Scientist: The target is a Mucoraceae protein with an OB fold like that of single-stranded DNA binding proteins. The site is an exposed strand edge and the sheet surface beside it.

The target sequence is: MLTISHLNPDQFRIDLQVQVVELIVSLETKHEQSGATIHIYEYLVGDETGCIVLNTKSELQIDSVYDIKHAYTETVEGYLRLYATDIELSSAKQLNAINTQNNRSAILLARKLY

Our 89-residue minibinder starts as: GVQLDARLSSGTTLRIRFHSKNKGNRLQAARRILRRLAALIDANDVDVEFSRFDEETGEPTVLSTLLLKGSPVVARRIFRFFESEYAKQ

Predicted starting complex, target first:
């Protein structure tokens, strides 16, 4: 199980436990013909070592702790993001003090200039 | 918070809500999304509506509306508006 401080770009098969700190963005799309609606959420999530932006289709509860499996990272517009679909509410009710000072997604990484 | 509603010429609609109180997180999200929206404008006619919304009730108040038709200049207007009003660092 990894900690947030050890996350790097282009990592795969990431297993970690996080607490949800805040909702950053909610996105909803509706397709004209089917009426189908797709929801995408970005949350700030954290552990004792840091925090990172999580992109998921799952609606999560603020302050709840989740176990994430098979996640991956990508750099988007120069900033790191965590992506996950396998997210389950943890039996842990709270993590120890969440470190929001070390925000892995707030650091501008080098990007290609092509 | 700030809400963006877009309607593509295909009829597909997009609603984006920026909830974060942290300016850095909000700005990063806005830049990523508005860059994607600018690409859609190049390919489609897009009606865009900006609103303020109440985080507790979800009730929106419209701030601005834009009709965007196939112009890269308009994409810059969207970004400047968002950056100046609601996503500043």

How do they meet?

Colleague: Structures and outcomes alike are computed here, with no lab measurement behind them. The binder's second strand and the following loop pair, backbone to backbone, with the target strand from I24 to K30. The binder's first helix lies alongside, reaching target E42, V76, E77 and R81. Each step changes the best design so far, the incumbent, and is compared with it.

Scientist: What happens with H19D and S20N, in the binder's loop?

Colleague: The pair is computed to be strongly unfavorable, so the incumbent stays. Both original residues make backbone hydrogen bonds with target I24, while H19 also bonds to target S26 and S20 to target E22. The variant cannot be placed reliably. An aspartate near the acidic target E22 may be repelled, but either change could be responsible.

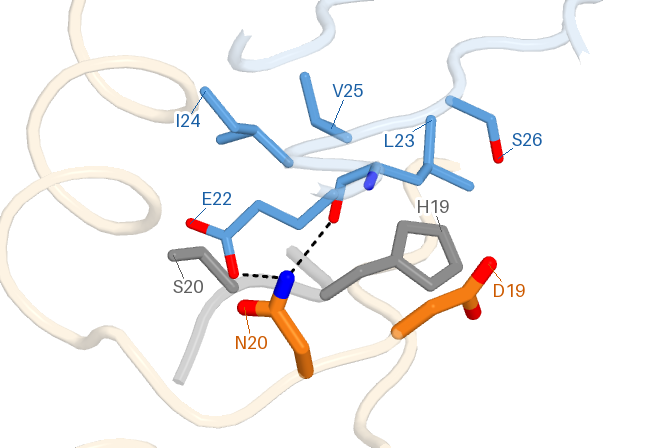
H19D and S20N beside target E22 through S26, with old side chains gray, new ones orange and target residues blue. Dashes in these pictures mark polar contacts in a single prediction; the description keeps to bonds found in a majority of the models.

Scientist: And G11A in the second strand, with R35A in the helix?

Colleague: This step is also computed to be very unfavorable. G11 only grazes target E32, whereas R35 rests against target E77 and forms a salt bridge with it. No dependable arrangement emerges for the variant, so losing the charge pair and losing glycine's backbone freedom are both possible causes.

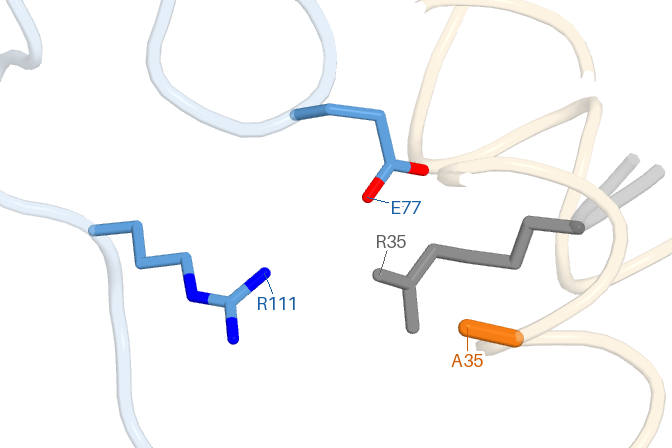
R35A laid onto the earlier design's pose, near target E77 and R111.

Scientist: How about H19Y in the loop and R32S in the helix?

Colleague: Together they are computed to be strongly favorable, and both enter the incumbent. Y19 loses the hydrogen bond to target S26 but keeps the backbone bond and the packing against target L23 and V25. R32 had a salt bridge to target E42, yet sat near the positive target R81; serine hardly reaches either. Binder A29 and I33 now meet target V25, and binder R31 meets target E77. Removing bulk and repulsion may let the helix settle, though the tyrosine could share the credit.

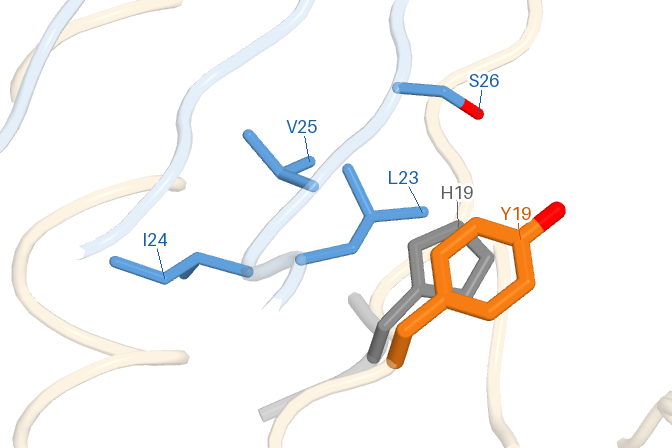
H19Y alongside target L23, I24, V25 and S26.

Scientist: What does N25R do, early in the helix?

Colleague: It is computed to be favorable and is carried forward. The asparagine's hydrogen bond to target E22 becomes a salt bridge, and contact with target I24 remains. Arginine probably suits this spot because its long stem can cover the isoleucine while its tip meets the acid. Binder S32 also gains a hydrogen bond to target R81, and binder I33 reaches target L27.

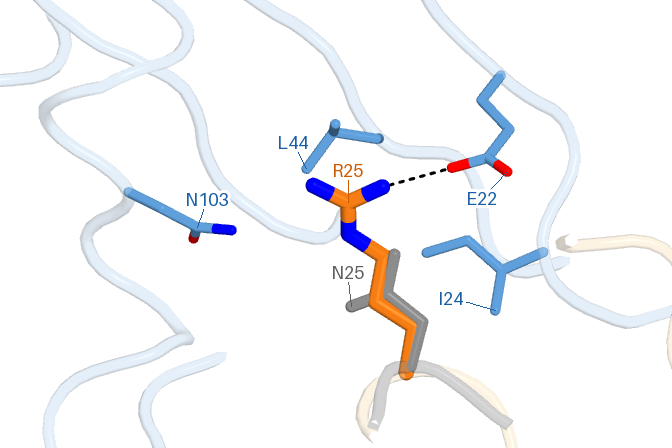
N25R with target E22, I24, L44 and N103.

Scientist: Suppose the second strand takes L14M and I16V.

Colleague: That is computed to be unfavorable by a wide margin. L14 lies against target T29, but methionine contacts target L27 instead. Position 16 makes little contact either way. Binder I33 loses target L27, and a backbone bond between binder G11 and target E32 disappears, suggesting that the pairing loosens at that end.

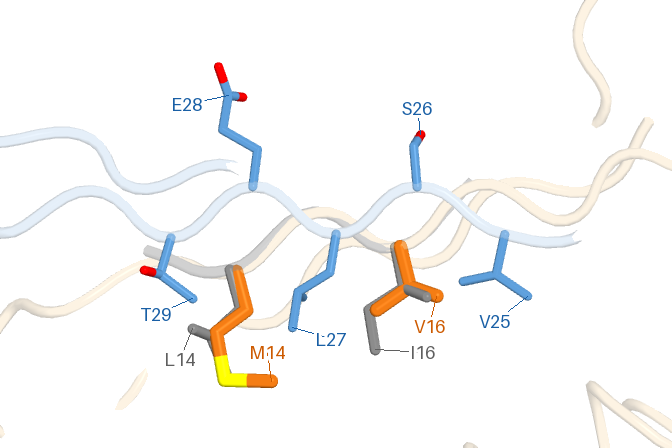
L14M and I16V opposite target V25 through T29.

Scientist: What about Q28I and I33V, both in the helix?

Colleague: The computed effect is neutral, and the incumbent stands. Isoleucine at 28 retains contact with target Y79 but gives up glutamine's hydrogen bonds to target R81 and the backbone of target S105. The shorter V33 largely withdraws from target V25 and L27. Binder I16 now reaches that leucine, which might compensate in part.

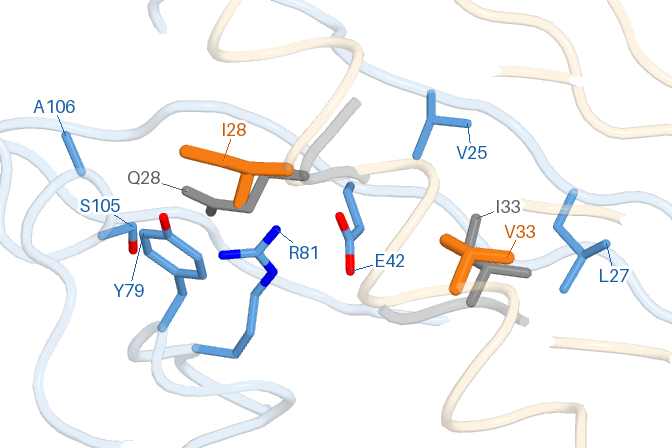
Q28I and I33V among target V25, L27, Y79, R81 and S105.

Scientist: How does I16F fare in the strand?

Colleague: It is computed to be sharply unfavorable. The isoleucine only skims the target strand, while phenylalanine presses against target L27. Elsewhere, binder S20 loses its backbone bond to target I24, binder Q28 its hydrogen bond to target R81, and binder R31 its contact with target E77. The ring seems to gain local packing by shifting the rest of the interface.

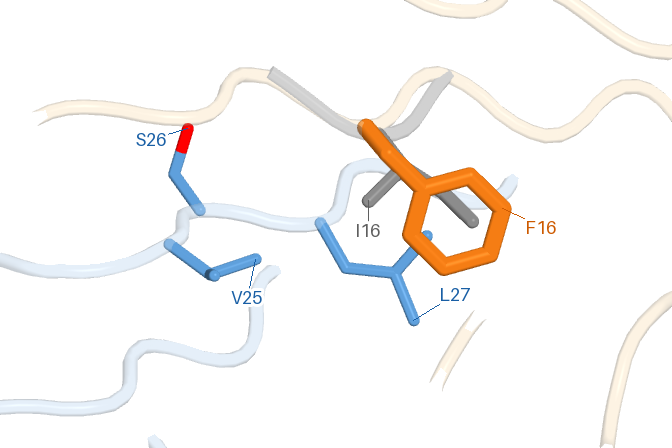
I16F next to target V25, S26 and L27.

Scientist: And R25T with S32R, along the helix?

Colleague: Those changes are computed to be heavily unfavorable. T25 still touches target I24 but has no salt bridge to target E22. R32 regains its bridge to target E42, but replaces serine's hydrogen bond to target R81 with two positive charges side by side. Backbone bonds from binder G11 and S20 vanish too. This fits a preference for a small residue at 32, without isolating it.

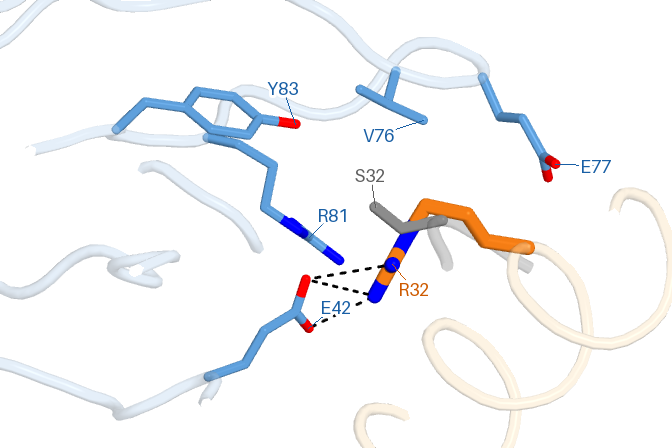
S32R amid target E42, V76, E77, R81 and Y83.

Scientist: What comes of F18L, at the end of the second strand?

Colleague: Leucine there is computed to be unfavorable. Both side chains rest on target V25, but with leucine, binder S20 loses its hold on target E22 and I24. New interactions, including a salt bridge from binder R31 to target E77, do not make up for the change. The phenylalanine may help position the loop that follows.

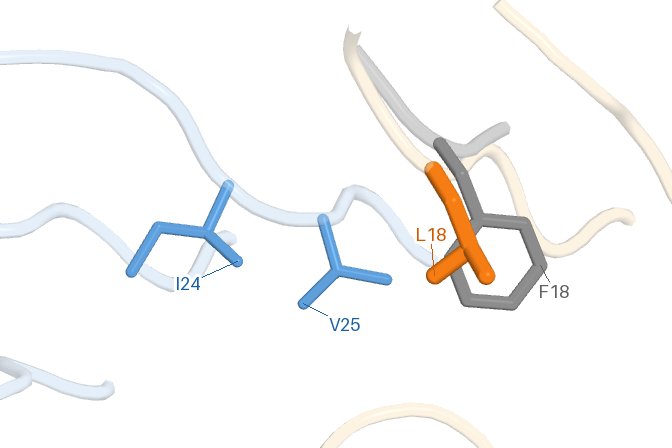
F18L beside target I24 and V25.

Scientist: What if the helix takes R35F alone?

Colleague: It is computed to make little difference and is not kept. Phenylalanine stays against target E77, losing the salt bridge and the contact with target V76. The charge pair therefore looks dispensable in this design, at least when a large side chain remains.

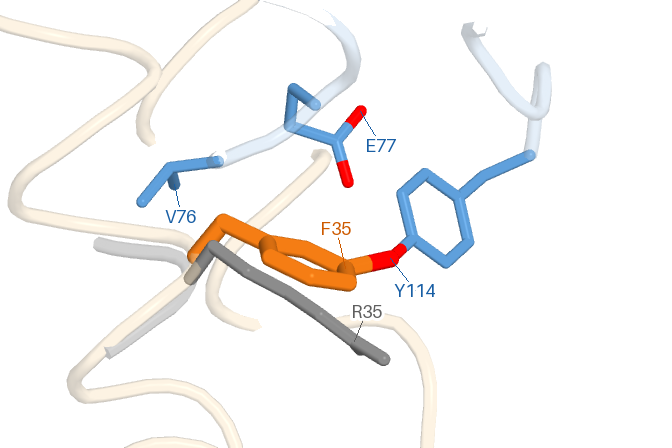
R35F near target V76, E77 and Y114.

Scientist: How about R36E in the helix, with P60S in the fourth strand?

Colleague: The prediction is about level, so neither is retained. R36 forms a salt bridge with target E74. Glutamate bridges to target R81 instead, while lying near the acidic target E42 and E74, so attraction and repulsion may offset each other. Both residues touch target V76 and hydrogen-bond to target Y83. Position 60 has no consistent target contact in either form.

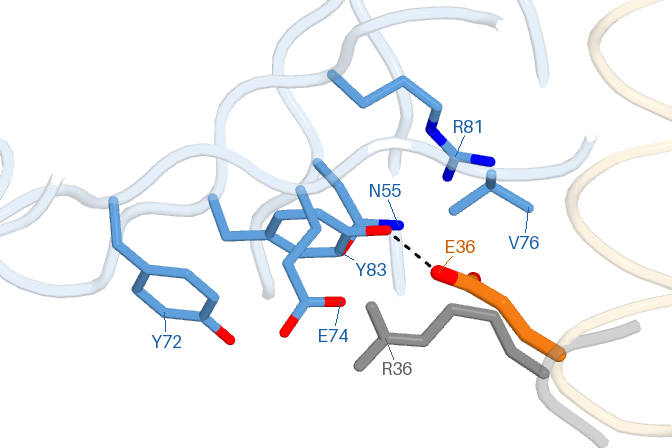
R36E with target E74, V76, R81 and Y83.

Scientist: Back on the second strand, what does L14F do?

Colleague: It is computed to be neutral, and leucine stays. The ring keeps contact with target T29 and adds target L27, while binder G11 loses its backbone bond to target E32. That bond also vanished with L14M and I16V, so its loss alone probably does not explain their large penalty.

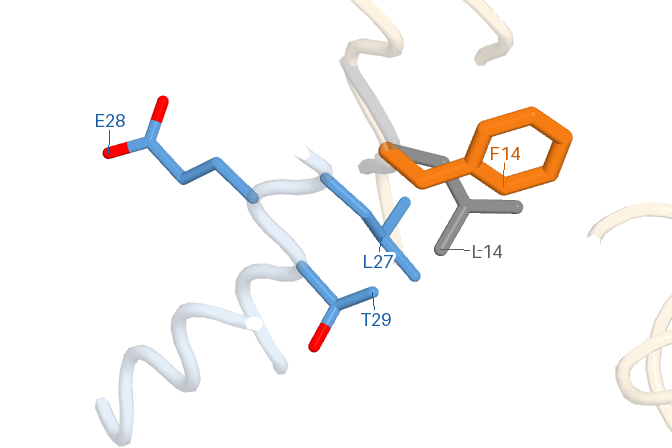
L14F opposite target L27, E28 and T29.

Scientist: And the helix changes R26V and L37Q?

Colleague: This pair is computed to be favorable and joins the incumbent. Position 26 makes no lasting target contact before or after, and Q37 lies against target L27 just as leucine did. Binder L14 gains contact with target L27 as well, but the contacts do not clearly explain the gain or assign it to one change.

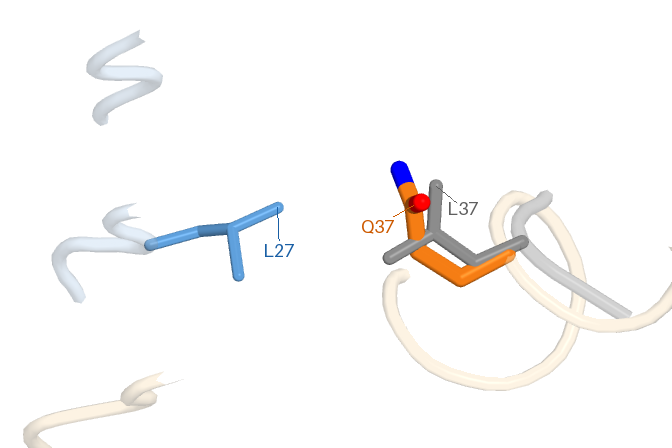
L37Q beside target L27.

Scientist: What follows from Y19L in the loop and R31W in the helix?

Colleague: The combination is computed to be unfavorable. L19 keeps the backbone bond to target I24 and the contact with target L23, and adds target V25. W31 touches target E77, as arginine did. However, binder R25 no longer packs against target I24, nor binder Q28 against target R81, which suggests a less snug helix.

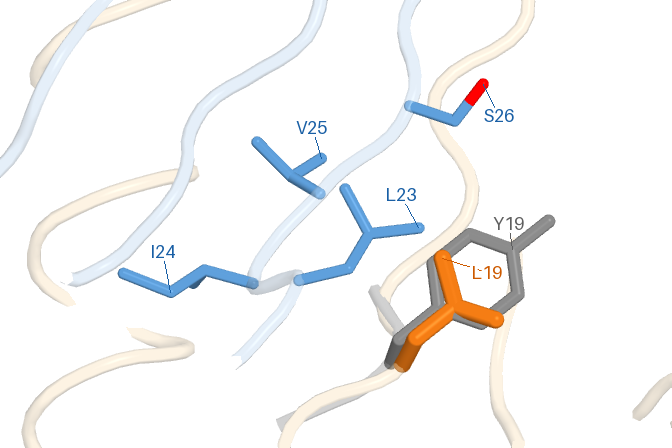
Y19L alongside target L23, I24, V25 and S26.

Scientist: How do T12Y and I16V fare together in the strand?

Colleague: They are computed to leave things much the same and are not adopted. Tyrosine trades threonine's hydrogen bond to target H31 for packing against it, and binder T13 gains a hydrogen bond to target E32. Position 16 remains barely engaged. Valine is thus tolerable in this setting, which casts suspicion on L14M earlier, although the backgrounds differ and T12Y could mask a cost.

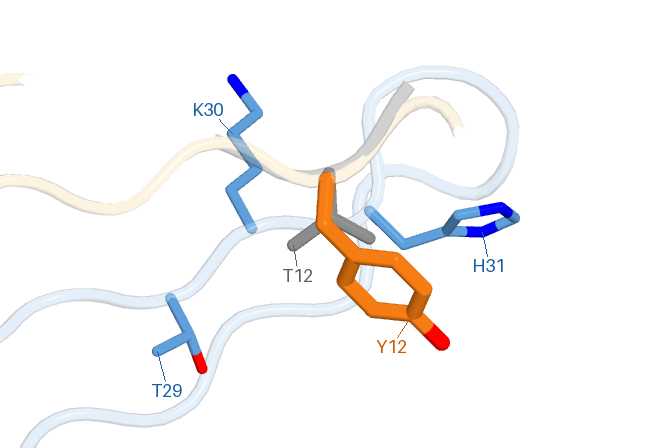
T12Y near target T29, K30 and H31.

Scientist: What about R15F, in the middle of that strand?

Colleague: That single change is computed to be strongly unfavorable. R15 pairs with target E28 through its backbone, and the variant has no trustworthy placement. Phenylalanine could in principle make the same bond, so that contact does not explain the result. Arginine may offer useful attraction to the nearby acid.

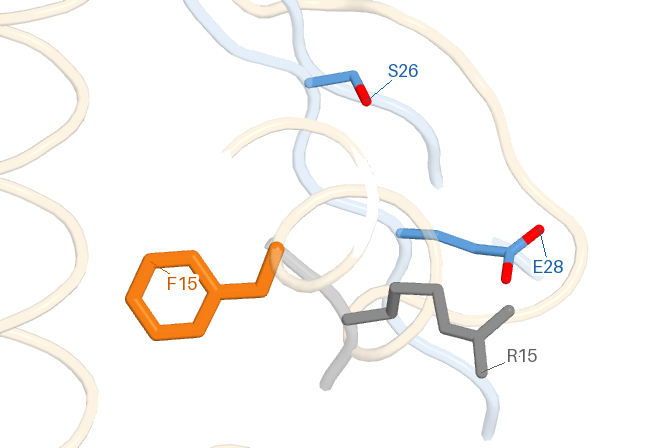
R15F laid onto the earlier design's pose, beside target S26 and E28.

Scientist: And Y19L in the loop, paired with R35L in the helix?

Colleague: This step is computed to be unfavorable. L19 preserves tyrosine's contacts, while L35 touches target E77 but loses the salt bridge and target V76. Binder Q28 lets go of target R81, and binder A29 of target V25, although binder R76 now bridges to target E77. Both steps containing Y19L fall behind, hinting that tyrosine is preferred, but neither tests it alone.

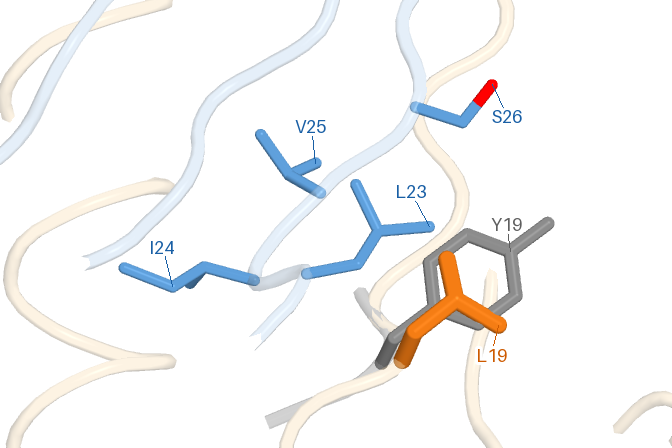
Y19L with the target stretch from L23 to S26.

Scientist: Which design comes out best overall?

Colleague: The one carrying H19Y, N25R, R26V, R32S and L37Q. It is computed to be far more favorable than the start, and its interface is predicted with confidence.

Its sequence is: GVQLDARLSSGTTLRIRFYSKNKGRVLQAARSILRRQAALIDANDVDVEFSRFDEETGEPTVLSTLLLKGSPVVARRIFRFFESEYAKQ

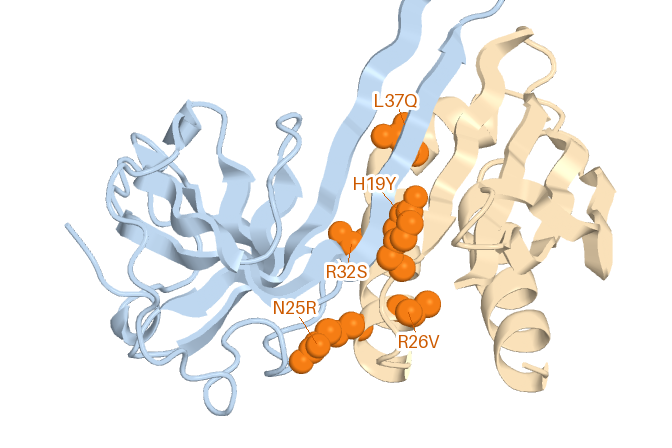
The whole final complex, with the target pale blue, the binder pale orange and side chains that differ from the start as orange spheres.

Scientist: So what does this target want from a binder?

Colleague: The predictions favor a well-aligned partner for its edge strand, with binder positions 13, 15, 17, 19 and 20 supplying backbone bonds. Along that stretch they prefer arginine over phenylalanine at 15, isoleucine over phenylalanine at 16, and phenylalanine over leucine at 18, against target V25. Tyrosine probably suits 19.

On the helix, they favor a long positive side chain at 25 for target E22, and apparently a small polar one at 32 beside target R81. Binder A29 and I33 cover the hydrophobic patch at target V25 and L27. Positions 12, 14, 28, 33, 35 and 36 each accept an alternative in at least one setting.

They argue against a bulky ring at 16 and, less certainly because the changes were paired, against aspartate at 19 or arginine at 32. Above all, they favor side chains that let the strand, loop and helix stay seated together.